The target is the proteinase inhibitor I42 chagasin domain-containing protein of Peteryoungia ipomoeae.

Target sequence: MPLEPEGNFLKTVLVTDADDETLITADLGDVLLVELEENPTTGYRWELTEKGDLPLVTSGFTPPADTAPGAGGLRRFSFDADTAVEHRLIFRLQRAWERPDQFIKSFKVIVRVRDN

Starting binder, a nanobody numbered sequentially along its chain: QVQLVETGGGLVQAGGSLRLSCAASGRSLSDLLIAWFRQAPGTEREFVALILPGFLTTYADSVKGRFVISRDNDKNMAYLQMNSLKSEDTAIYYCGATDNNARIIVRDSDSYDYWGQGTQVTVSS

Here is the predicted structure of the unmutated complex.
């Protein structure tokens, strides 16, 4: 549902590692983009473990730029803010071949979607 | 402006229960994030529990499973039910609130604009 007349469109709300334990407010129709640092050569991968009613649209990995010394890449998750309620997102950094409780890091945000 | 007043504190034996109330006046609580924080002498204010306008809740690990936050928007009240109390729960409990729509750290007391004066909870062994 459009938020404004002609000239307005879907907004992307960026969420990064710095947003752990925060409340993020989005408007109905926004896209939520979560970007978390990951070094896949270690076998650890960010996995989405809780998302509420927020639909995950796509996910993928963006490798590091050739000129970024020591940096890992980014694991990205895209969600549509299509329900005007509050959602909890939880991600865990874990290895696929280990038990889920063997994760080494978690990332948690609350997303409040407003119907403006 | 909203004014918040906490009640329900007191002395209770370990294992007991108390219910704290947070009464709001001046405006409706319905759009506010409501949180309980606590402070023991010589420490910083510590997050306890949060309830959002849509009733989503989150808790500090130390109280999860023992404490329940709730709200009654018709009465303009928020509550903290405290069960299985321990001596380490002894503190002044504060009700905090904010209507901030910006990106905020929900466990940080600096994120909240309105505060009551607190109510003392003392848990004896």
């Amino acid at each position: 549902m459009p938020l404004e007349p002609e000239g307005n469109f879907l907004k992307t709300v960026l969420v990064t590692d710095a947003d752990d334990e925060t409340l993020i407010t989005a408007d109905l129709g926004d896209v939520l983009l979560v970007e978390l640092e990951e070094n896949p050569t270690t076998g650890y991968r960010w996995e989405l473990t809780e998302k509420g009613d927020l639909p995950l649209v796509t996910s993928g990995f963006t490798p590091p730029a050739d000129t970024a010394p020591g940096a890992g890449g980014l694991r990205r998750f895209s969600f549509d803010a299509d329900t005007a309620v509050e959602h909890r997102l939880i991600f865990r950094l874990q290895r696929a071949w280990e038990r889920p409780d063997q994760f080494i890091k978690s990332f948690k945000v609350i997303v409040r979607v407003r119907d403006n | 402006q909203v004014q918040l007043v906490e009640t329900g504190g007191g002395l209770v034996q370990a294992g007991g229960s108390l219910r704290l109330s947070c009464a709001a006046s001046g405006r409706s609580l319905s759009d506010l994030l409501i949180a309980w924080f606590r402070q023991a002498p010589g420490t910083e204010r510590e997050f306890v529990a949060l309830i959002l306008p849509g009733f989503l809740t989150t808790y500090a690990d130390s109280v999860k499973g023992r404490f329940v936050i709730s709200r009654d928007n018709d009465k303009n009240m928020a509550y903290l039910q405290m069960n299985s109390l321990k001596s380490e729960d002894t503190a002044i409990y504060y009700c905090g609130a904010t209507d901030n729509n910006a990106r905020i750290i929900v466990r940080d007391s600096d994120s909240y604009d309105y505060w009551g004066q607190g109510t003392q909870v003392t848990v004896s062994s």

Every structure and outcome described here is a model's prediction, not an experimental measurement.

## Step 1: positions 52 and 57

Per the model, p.Leu52Met + p.Thr57Ile probably impairs recognition of the target, so the starting design remains the parent sequence. In the binder's CDR2, Leu52 rests against target Glu86 and Ile110; the longer methionine keeps these contacts and also reaches target Leu23. Ile57 preserves threonine's backbone hydrogen bond to target Arg88. However, binder Leu56 loses its backbone hydrogen bond to Glu86, suggesting that one or both substitutions unsettle the loop.

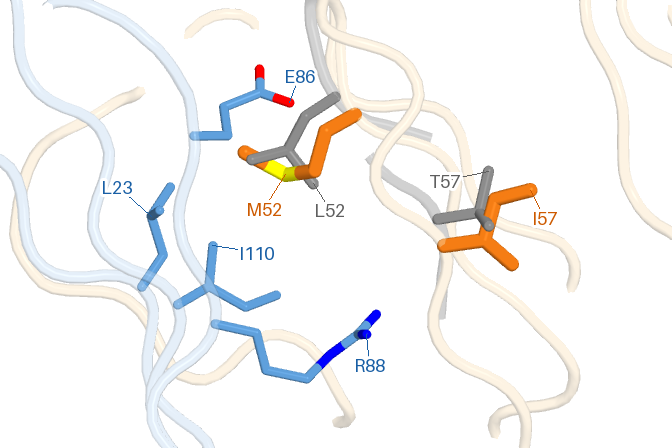
p.Leu52Met + p.Thr57Ile near target Leu23, Glu86, Arg88 and Ile110, with old side chains gray, new ones orange and target residues blue. Only one of the repeated predictions is pictured each time, with dashes for its possible hydrogen bonds; the text follows the consensus of the predictions, so the two can differ.

## Step 2: positions 52 and 53

Against the target, the p.Leu52Tyr + p.Pro53Lys form is predicted to perform far worse than the parent sequence. It yields no reliable pose, so its contacts are unknown. Tyrosine may be too bulky for the space leucine fills beside target Glu86 and Ile110. Binder Pro53 only grazes Glu86 and Arg112, but its ring may help shape CDR2.

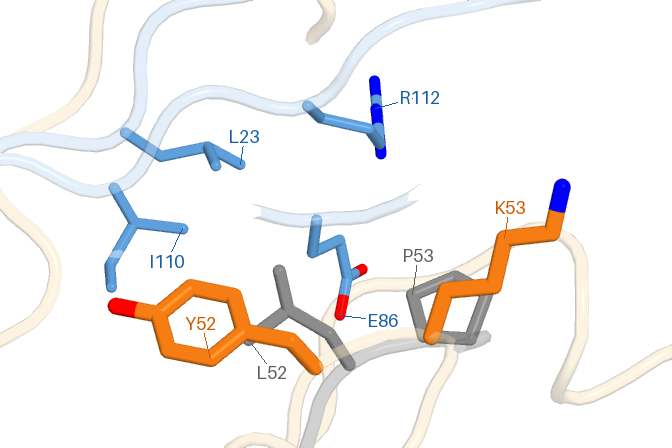
p.Leu52Tyr + p.Pro53Lys with target Leu23, Glu86, Ile110 and Arg112.

## Step 3: positions 55 and 56

With p.Phe55Leu + p.Leu56Pro, the binder's modelled hold on the target loosens greatly, and no dependable complex emerges. Binder Phe55 has little contact to lose, whereas Leu56 nestles against target Glu86, His87, Arg88 and Ile110 and hydrogen-bonds to Glu86 through its backbone. Proline lacks both leucine's reach and a backbone NH, making it the likelier cause.

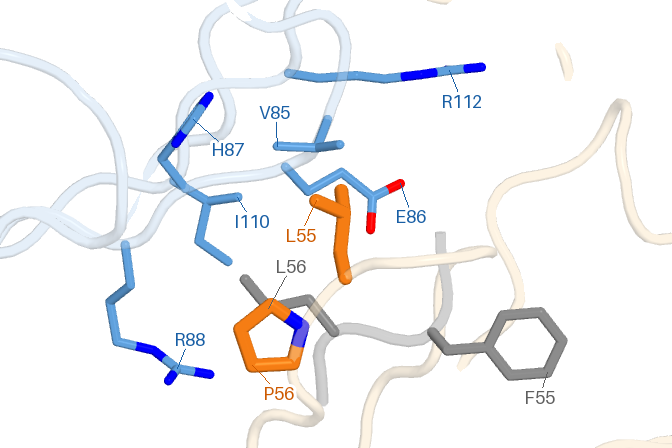
p.Phe55Leu + p.Leu56Pro laid onto the parent's pose, near target Glu86, His87, Arg88 and Ile110.

## Step 4: positions 56 and 107

The pair p.Leu56Ile + p.Arg107Asn sharply weakens predicted affinity, leaving the binder's placement uncertain. Isoleucine is as hydrophobic as leucine but branches closer to the backbone, which may fit poorly beside target His87 and Arg88. In CDR3, neutral asparagine cannot reproduce the salt bridge from Arg107 to target Glu21. Either change could be responsible.

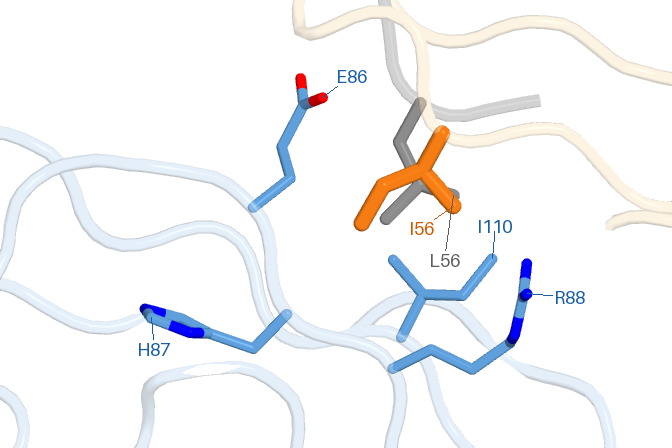
p.Leu56Ile with target Glu86, His87, Arg88 and Ile110.

## Step 5: positions 103 and 106

For p.Arg103Asn + p.Val106Pro, computed binding deteriorates severely versus the parent sequence, with no trustworthy pose. Binder Arg103 forms a salt bridge with target Asp19, hydrogen-bonds to the Leu14 backbone and lies against Ile24; asparagine lacks the charge and length to do all this. Binder Val106 contacts target Leu23 and pairs backbone to backbone with Glu21, an arrangement that proline would probably disrupt.

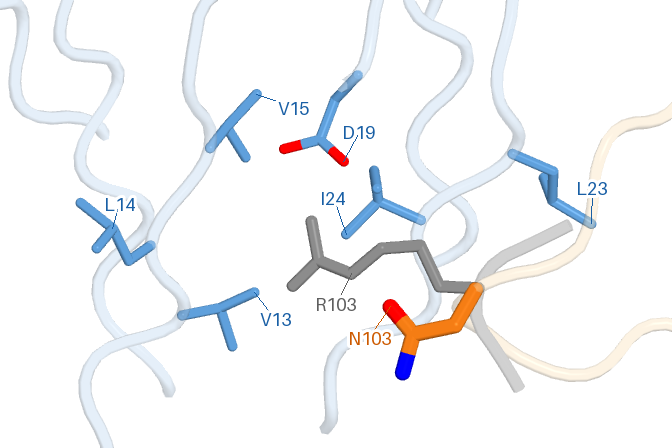
p.Arg103Asn laid onto the parent's pose, near target Leu14, Asp19 and Ile24.

## Step 6: positions 106 and 107

When p.Val106Ile + p.Arg107Lys is introduced into the parent sequence, predicted binding improves, and this variant becomes the new parent. Ile106 keeps the backbone bond to target Glu21 and extends its packing from Leu23 to Glu21, Thr22 and Ile110. Lys107 retains arginine's packing and salt bridge with Glu21. Elsewhere in the binder, Thr58 settles against Ile110, while Ile105 eases away from Thr22. Better filling of the hydrophobic surface around Leu23 and Ile110 is a plausible explanation, although the substitutions are not tested separately.

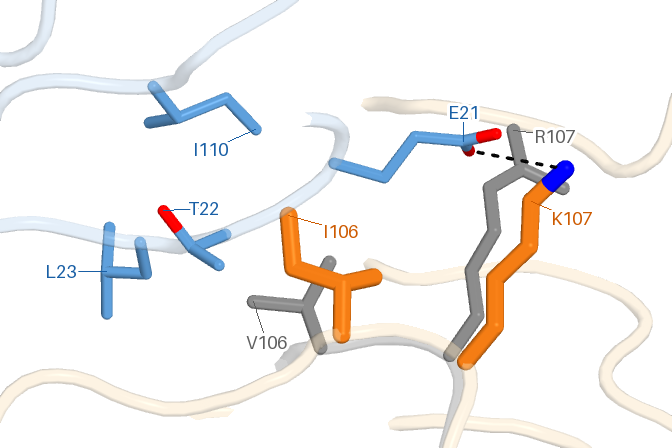
p.Val106Ile + p.Arg107Lys with target Glu21, Thr22, Leu23 and Ile110.

## Step 7: positions 54 and 106

Per the model, p.Gly54Met + p.Ile106Leu probably leaves recognition of the target intact, and the parent sequence is retained. Leu106 reproduces isoleucine's contacts. Met54 keeps glycine's backbone bond to target Glu86 and adds packing against Val85 and Glu86. Other changes may offset one another: binder Thr58 trades its Ile110 contact for a hydrogen bond to Arg88, a bond to target Arg112 passes from Asn101 to the Asn100 backbone, and CDR1 residue Leu33 leaves target Leu23.

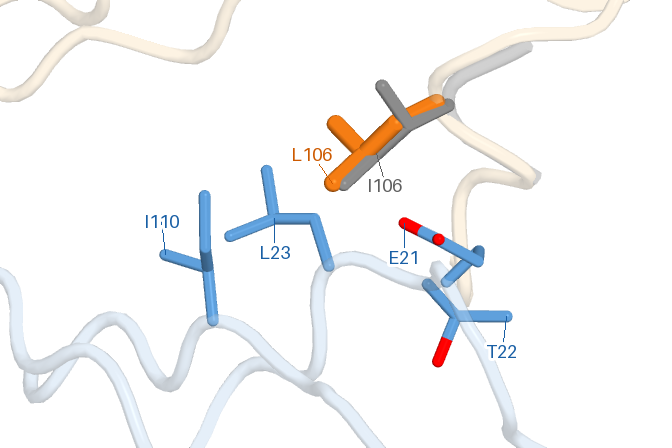
p.Ile106Leu with target Glu21, Thr22, Leu23 and Ile110.

## Step 8: positions 103 and 104

Against the target, the p.Arg103Leu + p.Ile104Asp form is expected to perform much worse than the parent sequence, and the model cannot place it reliably. Leucine can supply neither arginine's salt bridge to target Asp19 nor its hydrogen bond to Leu14. Binder Ile104 meets target Leu23 through both backbone and side chain, so aspartate would put a charge against a hydrophobic partner. Both substitutions appear chemically mismatched.

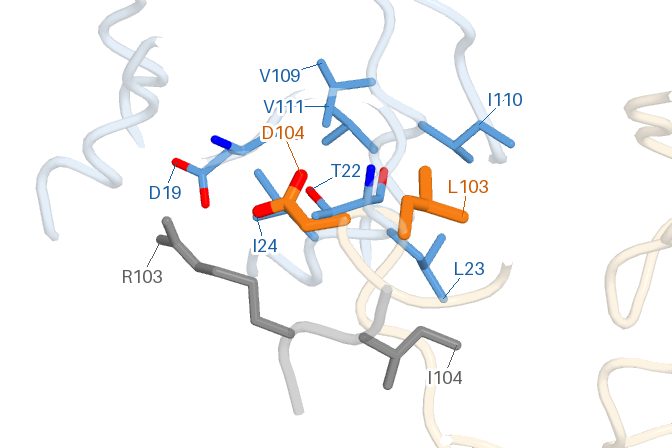
p.Arg103Leu + p.Ile104Asp laid onto the parent's pose, near target Asp19, Leu23 and Ile24.

## Step 9: positions 52 and 104

With p.Leu52Phe + p.Ile104Val, the computed hold on the target loosens markedly. Val104 preserves the backbone bond and packing with target Leu23, while Phe52 adds Leu23 to leucine's contacts with Glu86 and Ile110. Yet binder Leu56 loses its bond to Glu86 and its contact with His87, and Thr58 leaves Ile110. The aromatic ring may gain its own contact by displacing the rest of CDR2.

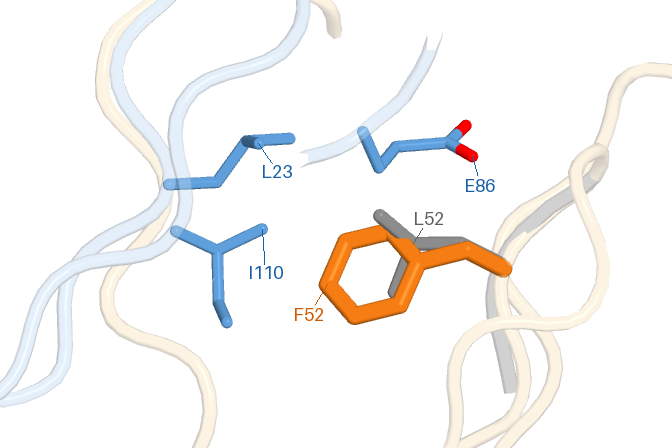
p.Leu52Phe with target Leu23, Glu86 and Ile110.

## Step 10: positions 101 and 106

The pair p.Asn101Tyr + p.Ile106Leu leaves predicted affinity about as it is, and the parent sequence stays. Tyr101 keeps the backbone bond to target Thr25 and exchanges asparagine's hydrogen bond to Arg112 for packing against Arg112 and Leu23. Leu106 again matches isoleucine's contacts. Binder Leu33 and Thr58 lose their packing, and Leu56 its bond to Glu86, so these losses alone need not signal a poorer design.

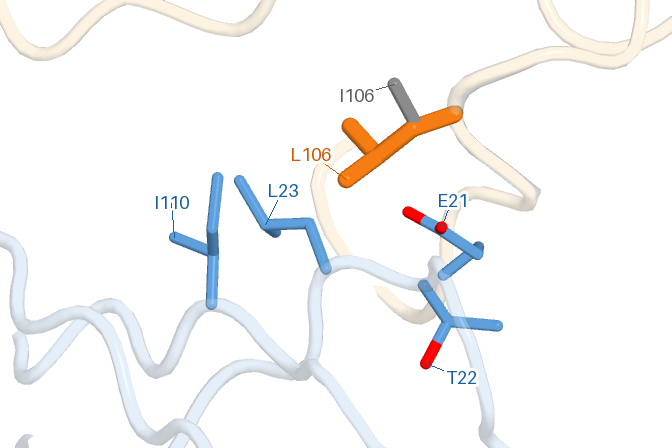
p.Ile106Leu beside target Glu21, Thr22, Leu23 and Ile110.

## Step 11: positions 33 and 104

For p.Leu33Arg + p.Ile104Ala, modelled binding deteriorates versus the parent sequence. Both original side chains lean on target Leu23. Arg33 scarcely reaches it, and Ala104 retains only the backbone bond. Binder Ile106 also loses target Thr22, and Thr58 loses Ile110. Stripping hydrophobic cover from Leu23 probably accounts for the decline, though the share of each substitution is unknown.

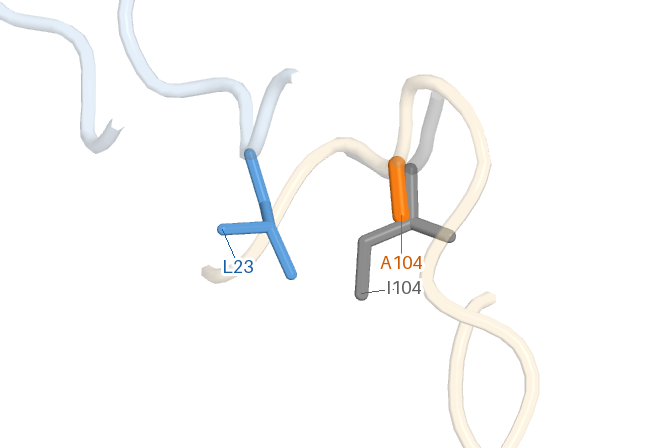
p.Ile104Ala with target Leu23.

## Step 12: positions 52 and 57

When p.Leu52Phe + p.Thr57Ala is introduced into the parent sequence, predicted binding declines steeply. Ala57 keeps the backbone bond to target Arg88. Phe52 again reaches target Leu23 alongside Glu86 and Ile110, but binder Leu33 loses Leu23, and Leu56 again gives up its Glu86 bond and His87 contact. The recurrence of step 9's pattern with a different accompanying substitution points to crowding by phenylalanine.

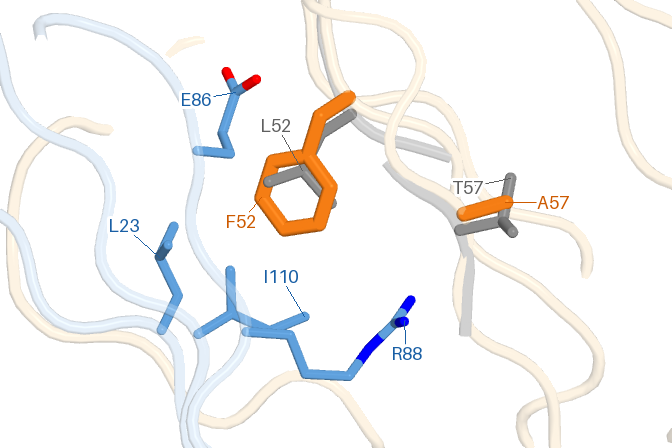
p.Leu52Phe + p.Thr57Ala with target Leu23, Glu86, Arg88 and Ile110.

## Step 13: positions 53 and 56

Per the model, p.Pro53Lys + p.Leu56Arg probably impairs recognition of the target severely, and no credible pose is found. Although target Glu86 is acidic, the site occupied by binder Leu56 also includes Arg88 and Ile110, so arginine may meet both repulsion and a poor fit. Lys53 adds another positive charge near target Arg112 and removes proline's restraint on the loop.

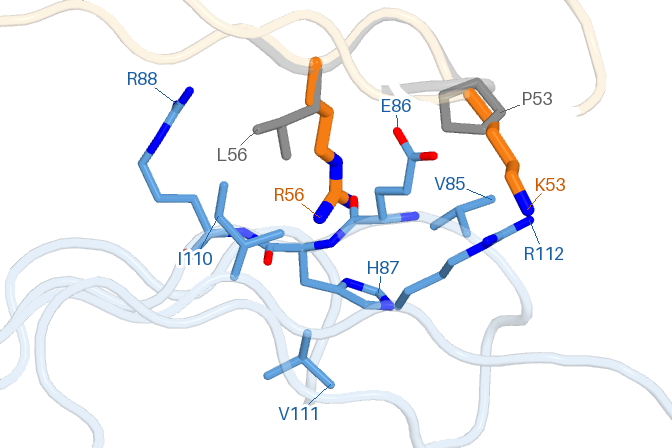
p.Pro53Lys + p.Leu56Arg laid onto the parent's pose, near target Glu86, Arg88, Ile110 and Arg112.

## Step 14: positions 57 and 105

Against the target, the p.Thr57Ser + p.Ile105Lys form is predicted to perform better than the parent sequence, and it takes over as parent. Ser57 maintains the backbone bond to target Arg88. Whereas binder Ile105 only brushes target Glu21 and Thr22, Lys105 reaches the backbone of Ala18 and forms a hydrogen bond. A long, positive side chain plausibly suits this loop, which carries Asp19 and Glu21, although serine may also contribute.

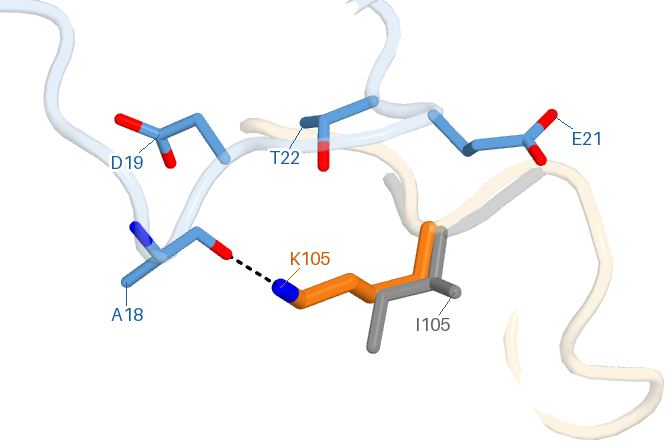
p.Ile105Lys with target Ala18, Asp19, Glu21 and Thr22.

## Step 15: positions 105 and 106

With p.Lys105Arg + p.Ile106Arg, the expected hold on the target loosens drastically, and the pose becomes uncertain. Arg105 conserves the charge, though it may not reproduce lysine's bond to target Ala18. Arg106 is the more suspect change, since it would place a large charged group where isoleucine packs against target Leu23 and Ile110.

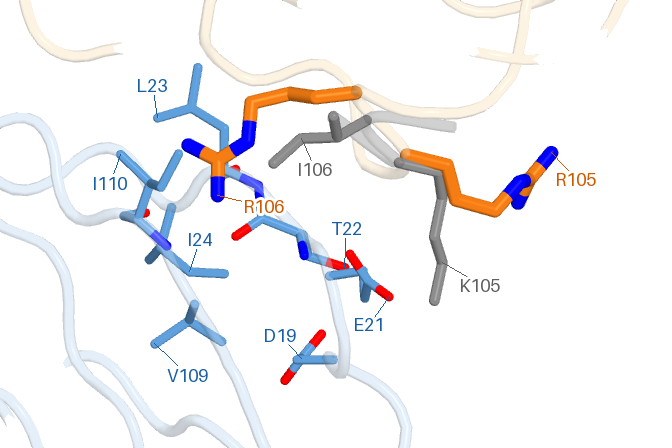
p.Lys105Arg + p.Ile106Arg laid onto the parent's pose, near target Asp19, Glu21, Leu23 and Ile110.

## Step 16: positions 52 and 57

The pair p.Leu52Val + p.Ser57Asn weakens predicted affinity for the target. Val52 still touches target Glu86 and Ile110, and Asn57 keeps the backbone bond to Arg88. Binder Leu56 loses its Glu86 bond and Thr58 its Ile110 contact, but both losses are tolerated in step 10, so the contacts do not fully explain the result. Valine may simply fill leucine's space less well.

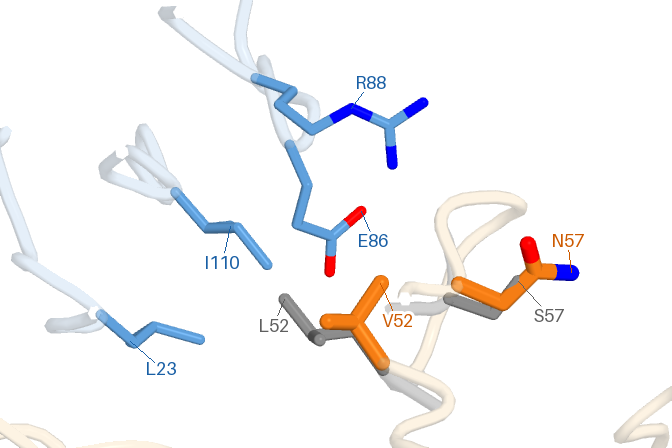
p.Leu52Val + p.Ser57Asn with target Leu23, Glu86, Arg88 and Ile110.

## Step 17: positions 56 and 106

For p.Leu56Ser + p.Ile106Glu, computed binding deteriorates greatly versus the parent sequence. Both backbone bonds survive, and new hydrogen bonds join Ser56 to target Glu86 and binder Lys105 to Thr22. However, serine gives up all of leucine's packing, Glu106 loses target Leu23 and Ile110 while bringing a negative charge beside Glu21, and binder Thr58 leaves Ile110. The added polar contacts apparently cannot repay the lost hydrophobic ones.

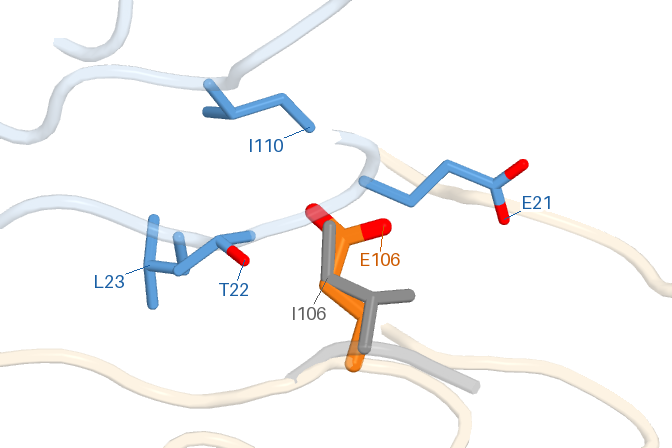
p.Ile106Glu with target Glu21, Thr22, Leu23 and Ile110.

## What the predictions favor

The best design overall comes from step 14 and carries p.Thr57Ser + p.Ile105Lys + p.Val106Ile + p.Arg107Lys. Its interface is modelled with confidence, and it is predicted to bind far better than the starting design.

Final sequence: QVQLVETGGGLVQAGGSLRLSCAASGRSLSDLLIAWFRQAPGTEREFVALILPGFLSTYADSVKGRFVISRDNDKNMAYLQMNSLKSEDTAIYYCGATDNNARIKIKDSDSYDYWGQGTQVTVSS

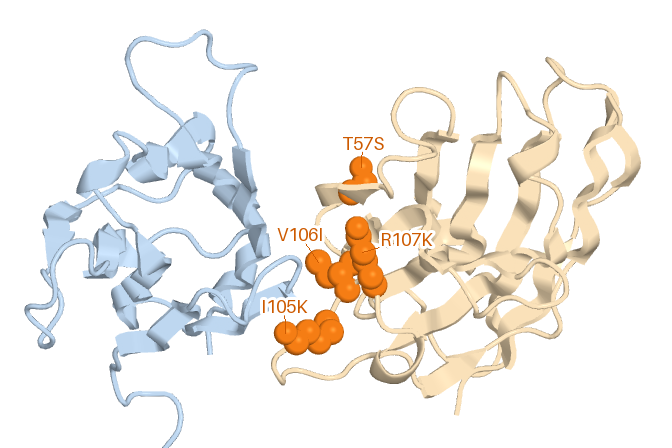
The whole final complex, with the target pale blue, the binder pale orange and side chains that differ from the start as orange spheres.

The predictions favor a binder that covers target Leu23 and Ile110 with well-fitted aliphatic side chains: leucine at binder positions 33, 52 and 56, isoleucine at 104, and isoleucine or leucine at 106. Backbone hydrogen bonds frame this patch, from binder residues 54, 56 and 57 to target Glu86 and Arg88, and from 101, 104 and 106 to Thr25, Leu23 and Glu21. Positive side chains are favored toward the acidic loop, with binder Arg103 meeting Asp19, Lys105 reaching Ala18 and Lys107 pairing with Glu21. Positions 54 and 101 appear to accept larger residues without gain, and a small hydroxyl side chain serves at 57. Binder framework residue Lys64 lies near the like-charged target Lys108, a possible liability that remains untested.

Because substitutions come in pairs, individual effects are inferred. The predictions nevertheless argue against aromatic bulk at 52, replacing Leu52, Pro53 or Leu56, proline at 56 or 106, charge at 104 or 106, thinning the cover over target Leu23, and removing the positive charge at 103 or 107.